Client: The target is 3-hydroxylacyl-ACP dehydratase from an unclassified Nitrospira. Its site mixes greasy side chains, exposed strand backbone and charged groups. How does a 77-residue minibinder cover the greasy parts without leaving the polar ones short of partners?

The target sequence: MEPCCDAISELVPHHGSMCLLDAVEAWDDHHIVCRATSHLRRDNPLRDSSGLRALCAIEYGAQAIAAHATLLGNGHRQCVADGVLASLRDVTTTRSHLDGLKGALTILATLQLSHQQGRIYDVTVTGDGQTLLTGRLSVMLQPDNLGEASSLSREGAA

The starting binder: GYYLVVILNLDGTHTLTNYEYDPDTDTWTKLSEITYDENGKVISEEINEYFKKLGPNVPKKAYEDDDGNQVLVYEYR

Folding the sequences together gives this model.
Amino acid sequence: MEPCCDAISELVPHHGSMCLLDAVEAWDDHHIVCRATSHLRRDNPLRDSSGLRALCAIEYGAQAIAAHATLLGNGHRQCVADGVLASLRDVTTTRSHLDGLKGALTILATLQLSHQQGRIYDVTVTGDGQTLLTGRLSVMLQPDNLGEASSLSREGAA
Amino acid sequence: GYYLVVILNLDGTHTLTNYEYDPDTDTWTKLSEITYDENGKVISEEINEYFKKLGPNVPKKAYEDDDGNQVLVYEYR
Repeated sequence: MEPCCDAISELVPHHGSMCLLDAVEAWDDHHIVCRATSHLRRDNPLRDSSGLRALCAIEYGAQAIAAHATLLGNGHRQCVADGVLASLRDVTTTRSHLDGLKGALTILATLQLSHQQGRIYDVTVTGDGQTLLTGRLSVMLQPDNLGEASSLSREGAA
Repeated sequence: GYYLVVILNLDGTHTLTNYEYDPDTDTWTKLSEITYDENGKVISEEINEYFKKLGPNVPKKAYEDDDGNQVLVYEYR
């Protein structure tokens, strides 16, 4: 895997506090490793009165997948990859909440299958030396300009 | 609007349900529902109508339901 110099804000469509990742640490054609500290912040938009639920780590995986898709489409910088979380399988958590962790999260997403717009990744989210969530995520990737239109739209302005 | 609801059931299965919500009538319409066993095999499937995937979905909330299942809700933009 190689290091990444791109800012995370340029790799994912998420903005402000909804951008949960800090950085891409390494990637290749099949893997991406991201770092996050947003679980430590009070302004995390996924918090409720009970705290930050561990199932929210799914979204950390989804954002890592979006960043990986953008990096794979390197020749199309203006088209930030965005995805539709379509399916989850084999999801396991080791705790109810992400609260109480002291360090950063590490998000590993491994590309297992690529077919047309569909992608399947295996995701592992780790924190404080422990696996917090594993799962298999299926996403449908879309160019930025397709996010507001029906699926019949094939605008090339991407 | 359109929503994806993910439920991790206590029995090790998980369920994905797509809804359309009409705020004018406060009506939820199920568009699809798929339940997977602990090995990822589909054990039930209901597709009630074609729905359009119009864009990215974003998480809205995560909670524990009255039965103890973990729930994650996404909204389609």

Consultant: Each mutation is made in the binder and compared with the working design, the best so far. Structures and rankings alike come from computation, not from measurements of binding.

Client: Binder Leu16, in strand 2, rests against target Ser87. What does L16Y do?

Consultant: It ranks worse. No reliable bound arrangement emerges, so the cause is uncertain, but the aromatic ring may be too large to lie against this target strand.

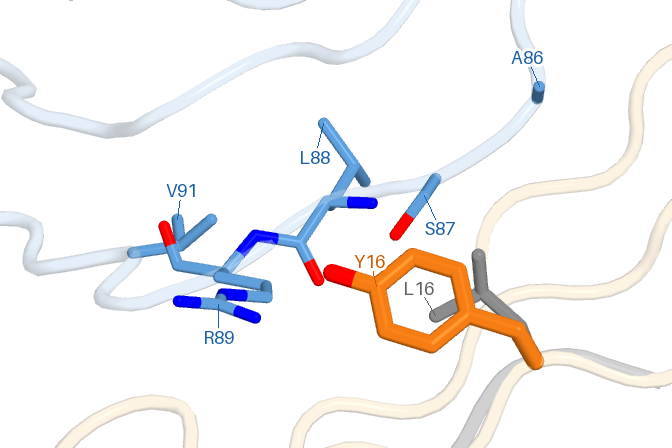
L16Y near target Ser87 and Leu88, with the old side chain gray, the new one orange and target residues blue. These views use one predicted model apiece and draw its polar contacts as dashes; the text counts only contacts that most of the models share.

Client: Binder Ala62, in strand 5, only grazes target Asp48, Arg53 and Cys56. How about A62I?

Consultant: Predicted binding is reduced, and the binder cannot be placed with confidence. Light contact need not mean there is room for a branched side chain.

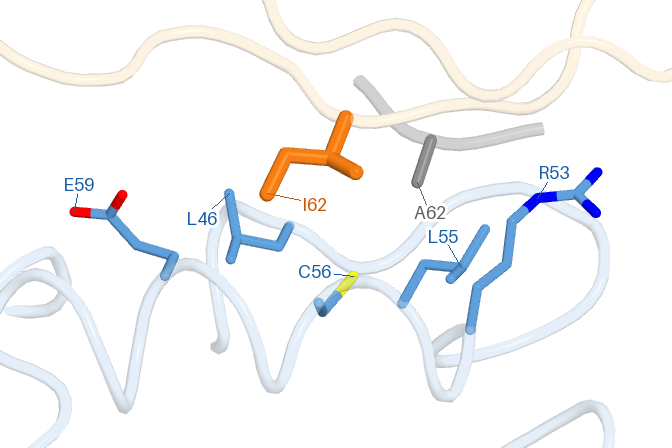
A62I near target Arg53, Leu55 and Cys56.

Client: Binder His14, in strand 2, touches target Leu88 and Arg89 and hydrogen-bonds to that leucine's backbone. What follows from H14N?

Consultant: This variant ranks better and becomes the working design. The asparagine bonds to the backbone of target Val91 instead. Its compact amide, both donor and acceptor, probably suits the exposed main chain there.

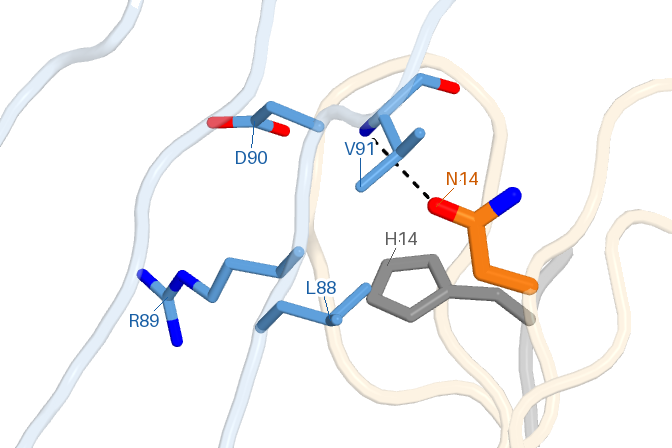
H14N beside target Leu88, Arg89, Asp90 and Val91.

Client: Binder Glu64, in strand 5, forms a salt bridge with target Arg53. What if E64R reverses the charge?

Consultant: It ranks far worse, with no dependable model of the complex. The likely cause is that an attractive pair gives way to two positive charges.

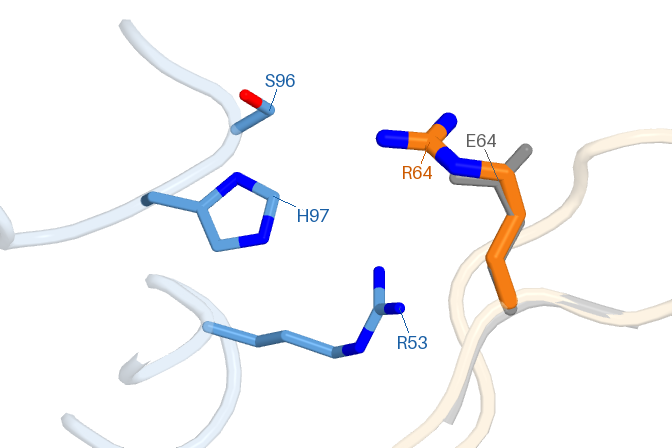
E64R near target Arg53, Ser96 and His97.

Client: Binder Gly40, in a loop, hydrogen-bonds through its backbone to target Asp90. And G40K?

Consultant: Predicted binding is improved, so the lysine is carried forward. It has no lasting target contact, but binder Asn14 gains a bond to the backbone of target Asp90 and packing against target Val91. The benefit may therefore be indirect.

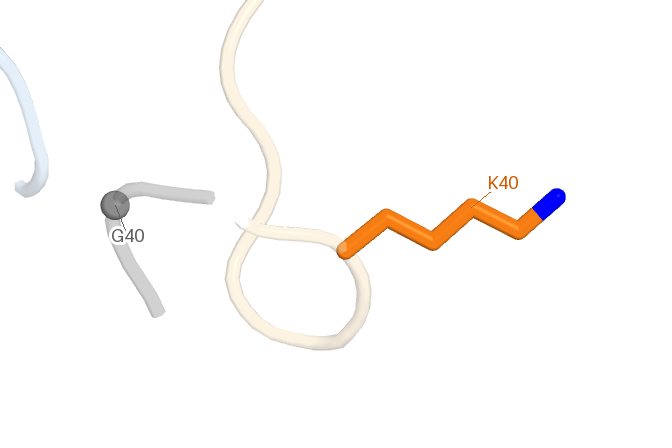
G40K, with no target residue close enough to be drawn.

Client: Binder Ala62 now sits against target Arg53. How does A62I fare in this setting?

Consultant: It ranks far worse, and the binder's placement is again uncertain. Two backgrounds now suggest that isoleucine crowds this spot.

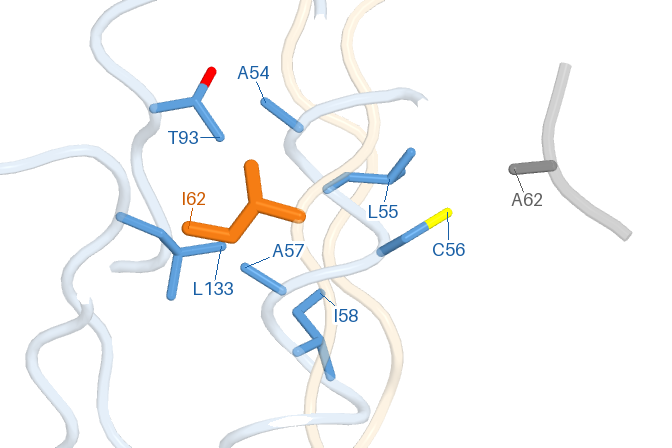
A62I near target Leu55, Cys56 and Ile58.

Client: Binder Leu16 currently touches target Ser87 and Leu88. What about its isomer, through L16I?

Consultant: Predicted binding is essentially unchanged, and leucine stays. Isoleucine keeps only target Leu88. Binder Phe51 gains target Met140, while binder Leu8 loses target Val91 and binder Tyr36 loses target Ser87 and Arg89. These changes may roughly cancel.

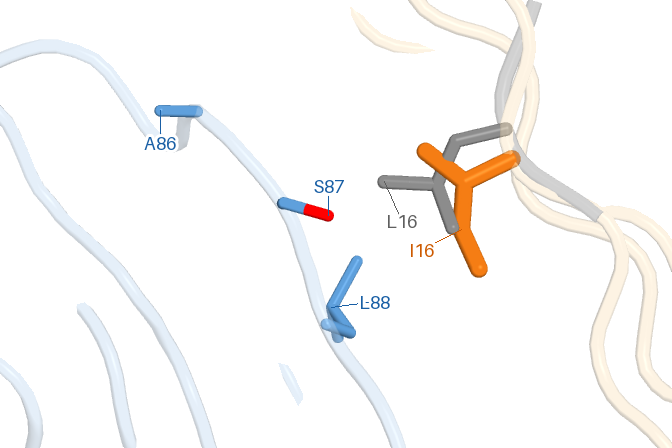
L16I beside target Ala86, Ser87 and Leu88.

Client: What if A62Y replaces the binder alanine that meets target Arg53 with an aromatic residue?

Consultant: Predicted binding is sharply reduced, and no convincing complex appears. Tyrosine can stack with arginine, but as with isoleucine, there seems to be too little space.

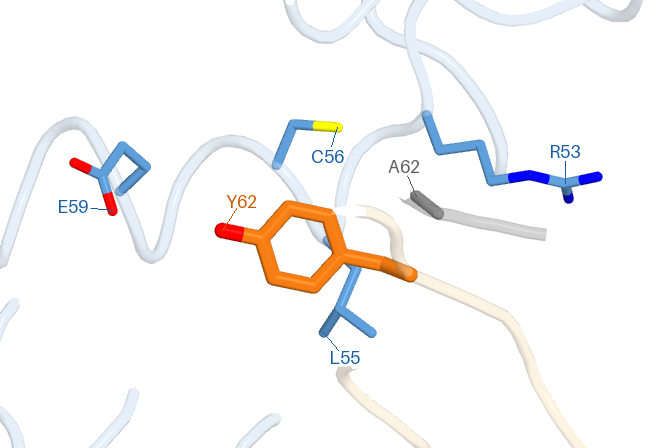
A62Y near target Arg53, Cys56 and Glu59.

Client: Binder Val6, in strand 1, packs against target Leu88. What comes of V6N?

Consultant: The variant ranks far worse and has no trustworthy bound position. Asparagine is similar in size, so the probable cost is burying a polar amide against a greasy side chain.

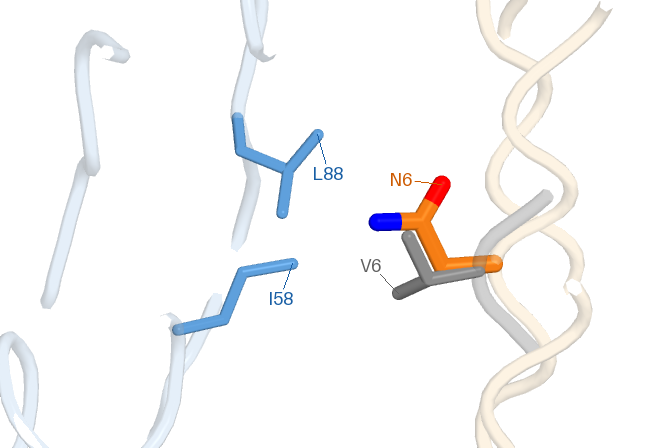
V6N near target Ile58 and Leu88.

Client: Binder Gln70, in strand 6, lies against target Leu55. How does Q70I rank?

Consultant: Far worse, with the docking unresolved. A leucine neighbour might seem to invite isoleucine, but target Arg53 is also close, and flexible, polar glutamine may serve that mixed surface better.

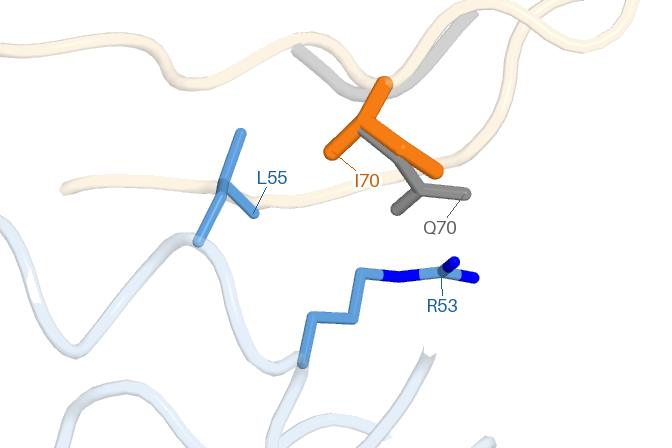
Q70I beside target Arg53 and Leu55.

Client: Binder Asn57, in strand 5, touches target Val84 and hydrogen-bonds to the backbone of target Leu85. What does N57H give?

Consultant: A large reduction in predicted binding, without a reliable complex to inspect. Histidine can make hydrogen bonds too, but its ring probably cannot reproduce the amide's geometry.

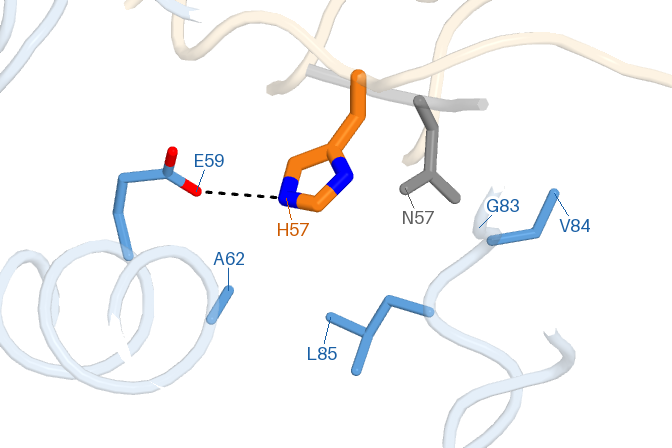
N57H near target Gly83, Val84 and Leu85.

Client: And N57D, which keeps the shape of the side chain meeting those same two target residues?

Consultant: That also ranks far worse and leaves the placement in doubt. Aspartate adds a charge and cannot donate a hydrogen bond. Together, the two variants suggest that both shape and a donor matter here.

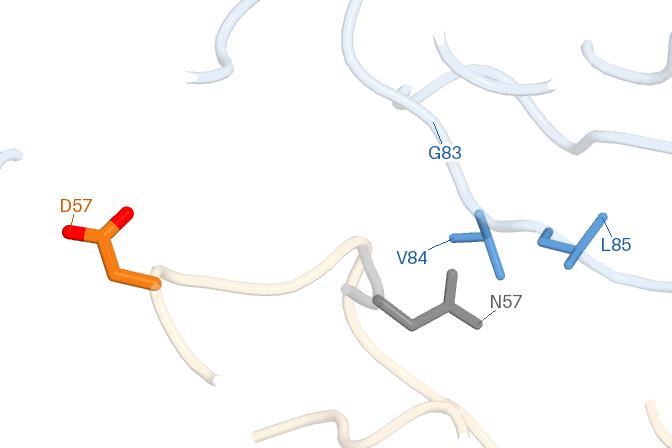
N57D near target Gly83, Val84 and Leu85.

Client: Neither binder Thr17, in strand 2, nor binder Lys40 holds a steady target contact. What happens with T17I and K40G together?

Consultant: The pair ranks better, and both enter the working design. The binder shifts, and its restored Gly40 makes backbone hydrogen bonds to target Arg89 and Asp90, while its Ile17 has no persistent contact. Binder Tyr36 loses its bond to target Ser87, binder Ala62 its packing with target Arg53, and binder Arg77 its salt bridge to target Asp82.

This step alone cannot divide the credit. However, the variant differs from the earlier, lower-ranked H14N design only by T17I, which suggests that isoleucine contributes, perhaps through its preference for strands.

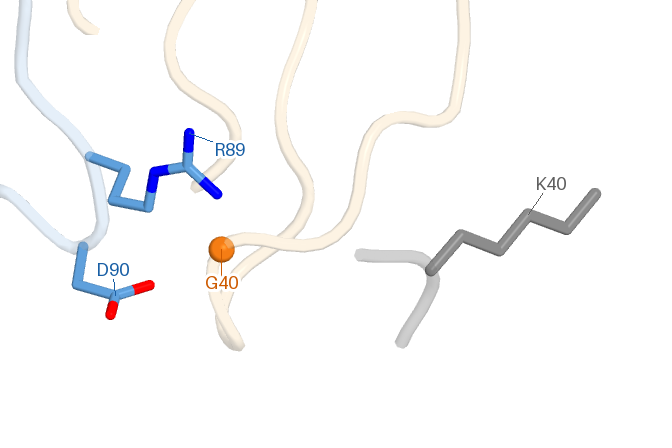
K40G beside target Arg89 and Asp90.

Client: After that shift, binder Leu16 still meets target Ser87 and Leu88. What does L16I do now?

Consultant: It ranks about level and is not kept. Isoleucine again touches only target Leu88, so either aliphatic isomer appears adequate.

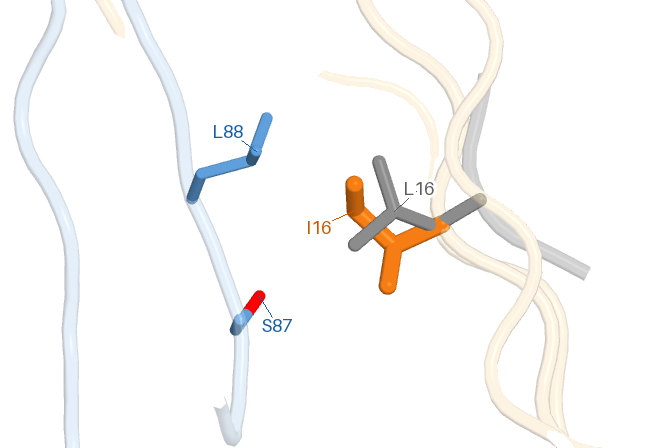
L16I beside target Ser87 and Leu88.

Client: Binder Glu64 still pairs with target Arg53. What about a neutral replacement, E64M?

Consultant: Predicted binding is greatly reduced. Methionine only brushes the arginine, the binder moves, and its Asn14 loses the backbone bonds to target Asp90 and Val91, along with its packing on that valine. Since neutral and positive replacements both fare badly, the salt bridge probably helps hold the whole binder in register.

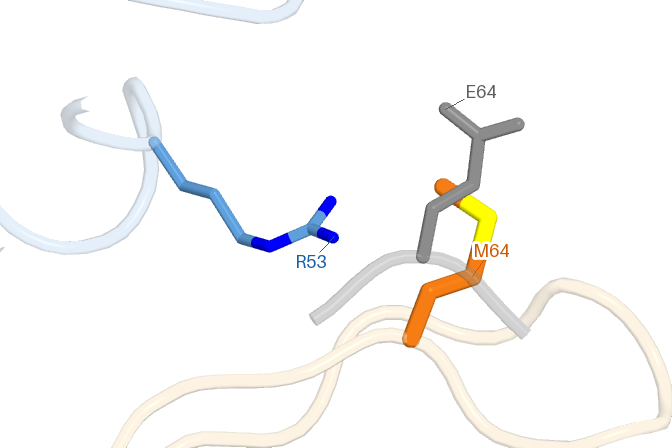
E64M beside target Arg53.

Client: Binder Asn14 touches target Leu88 and Val91 and bonds to the backbone of target Asp90 and Val91. How does N14Y compare?

Consultant: It ranks far worse, yielding no credible bound structure. Histidine and tyrosine both trail asparagine, suggesting that a small amide fits this backbone better than a ring does.

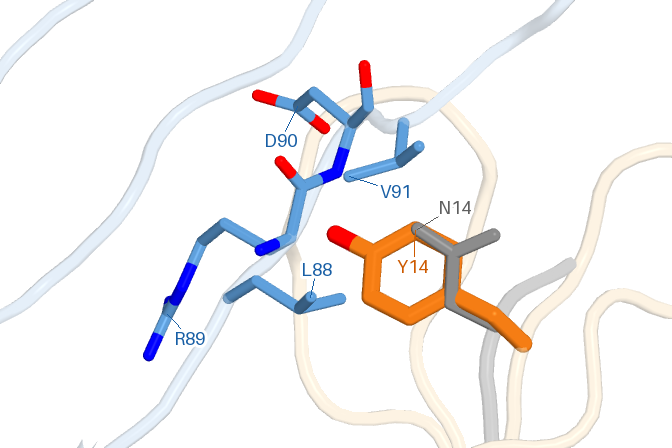
N14Y near target Leu88, Asp90 and Val91.

Client: Binder Lys60, in strand 5, has no consistent contact with the target. What is the effect of K60V?

Consultant: Predicted binding is about unchanged, so lysine remains. Valine finds no steady partner either, which probably explains the indifference.

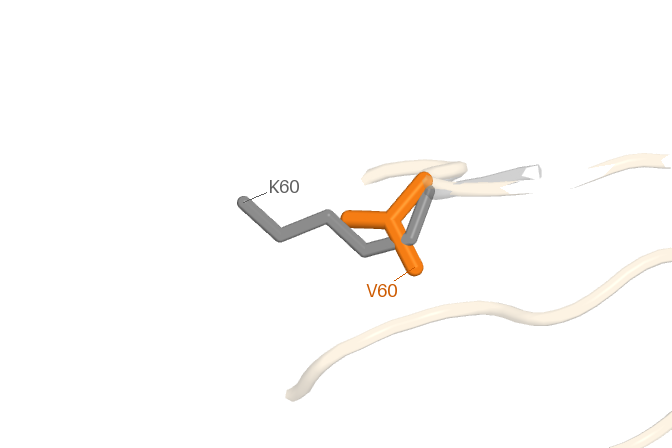
K60V, with no target residue near enough to be shown.

Client: Binder Lys53, in a loop, also lacks a steady target contact. And K53Y?

Consultant: It ranks about the same and is not adopted. The tyrosine lies against target Val84, Met140 and Pro143 and hydrogen-bonds to target Gln142. The contacts do not explain why this brings no gain.

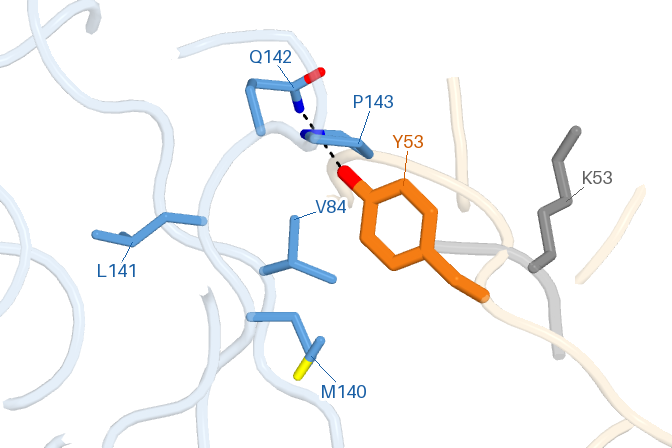
K53Y near target Val84, Met140, Gln142 and Pro143.

Client: Which design comes out best overall?

Consultant: The one carrying H14N and T17I, with binder position 40 back at glycine. It ranks far better than the start, and its interface is predicted with confidence.

Its sequence: GYYLVVILNLDGTNTLINYEYDPDTDTWTKLSEITYDENGKVISEEINEYFKKLGPNVPKKAYEDDDGNQVLVYEYR

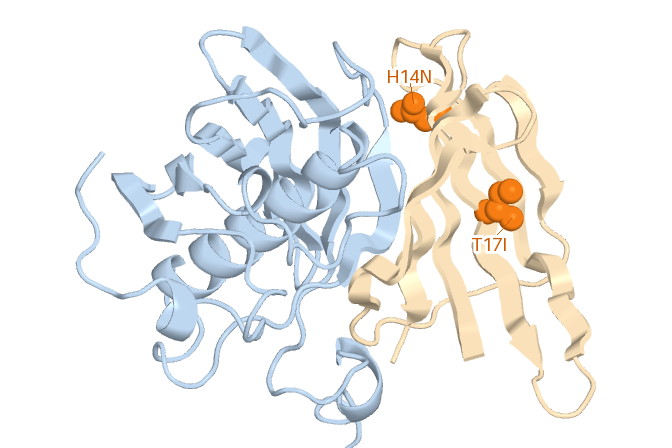
The final complex, with the target pale blue, the binder pale orange and side chains that differ from the start as orange spheres.

Client: So what does this target want from a binder?

Consultant: The predictions favor a hydrophobic centre with precisely fitted polar anchors. Binder Leu4, Val6, Leu8 and Leu72 cover target Leu85, Leu88, Val91, Leu55 and Ile58. Binder Pro59 meets target Met18 and Leu46, and binder Tyr74 bonds to target Glu59. Of those binder positions only Val6 is tested by a mutation, so the others rest on modelled contacts alone.

For anchors, the predictions favor asparagines at binder positions 14 and 57 to engage the target's backbone, glutamate at 64 to pair with target Arg53, and glutamine at 70, which in the final model bonds to that arginine while touching target Leu55. They also favor a small residue at binder position 62, leucine or isoleucine at 16, and isoleucine at 17 alongside glycine at 40. Binder positions 53 and 60 tolerate the mutations tried.

They argue against giving the binder a polar side chain at 6, rings at 14, 16 or 57, a negative charge at 57, bulk at 62 or isoleucine at 70, and against removing the acid at 64.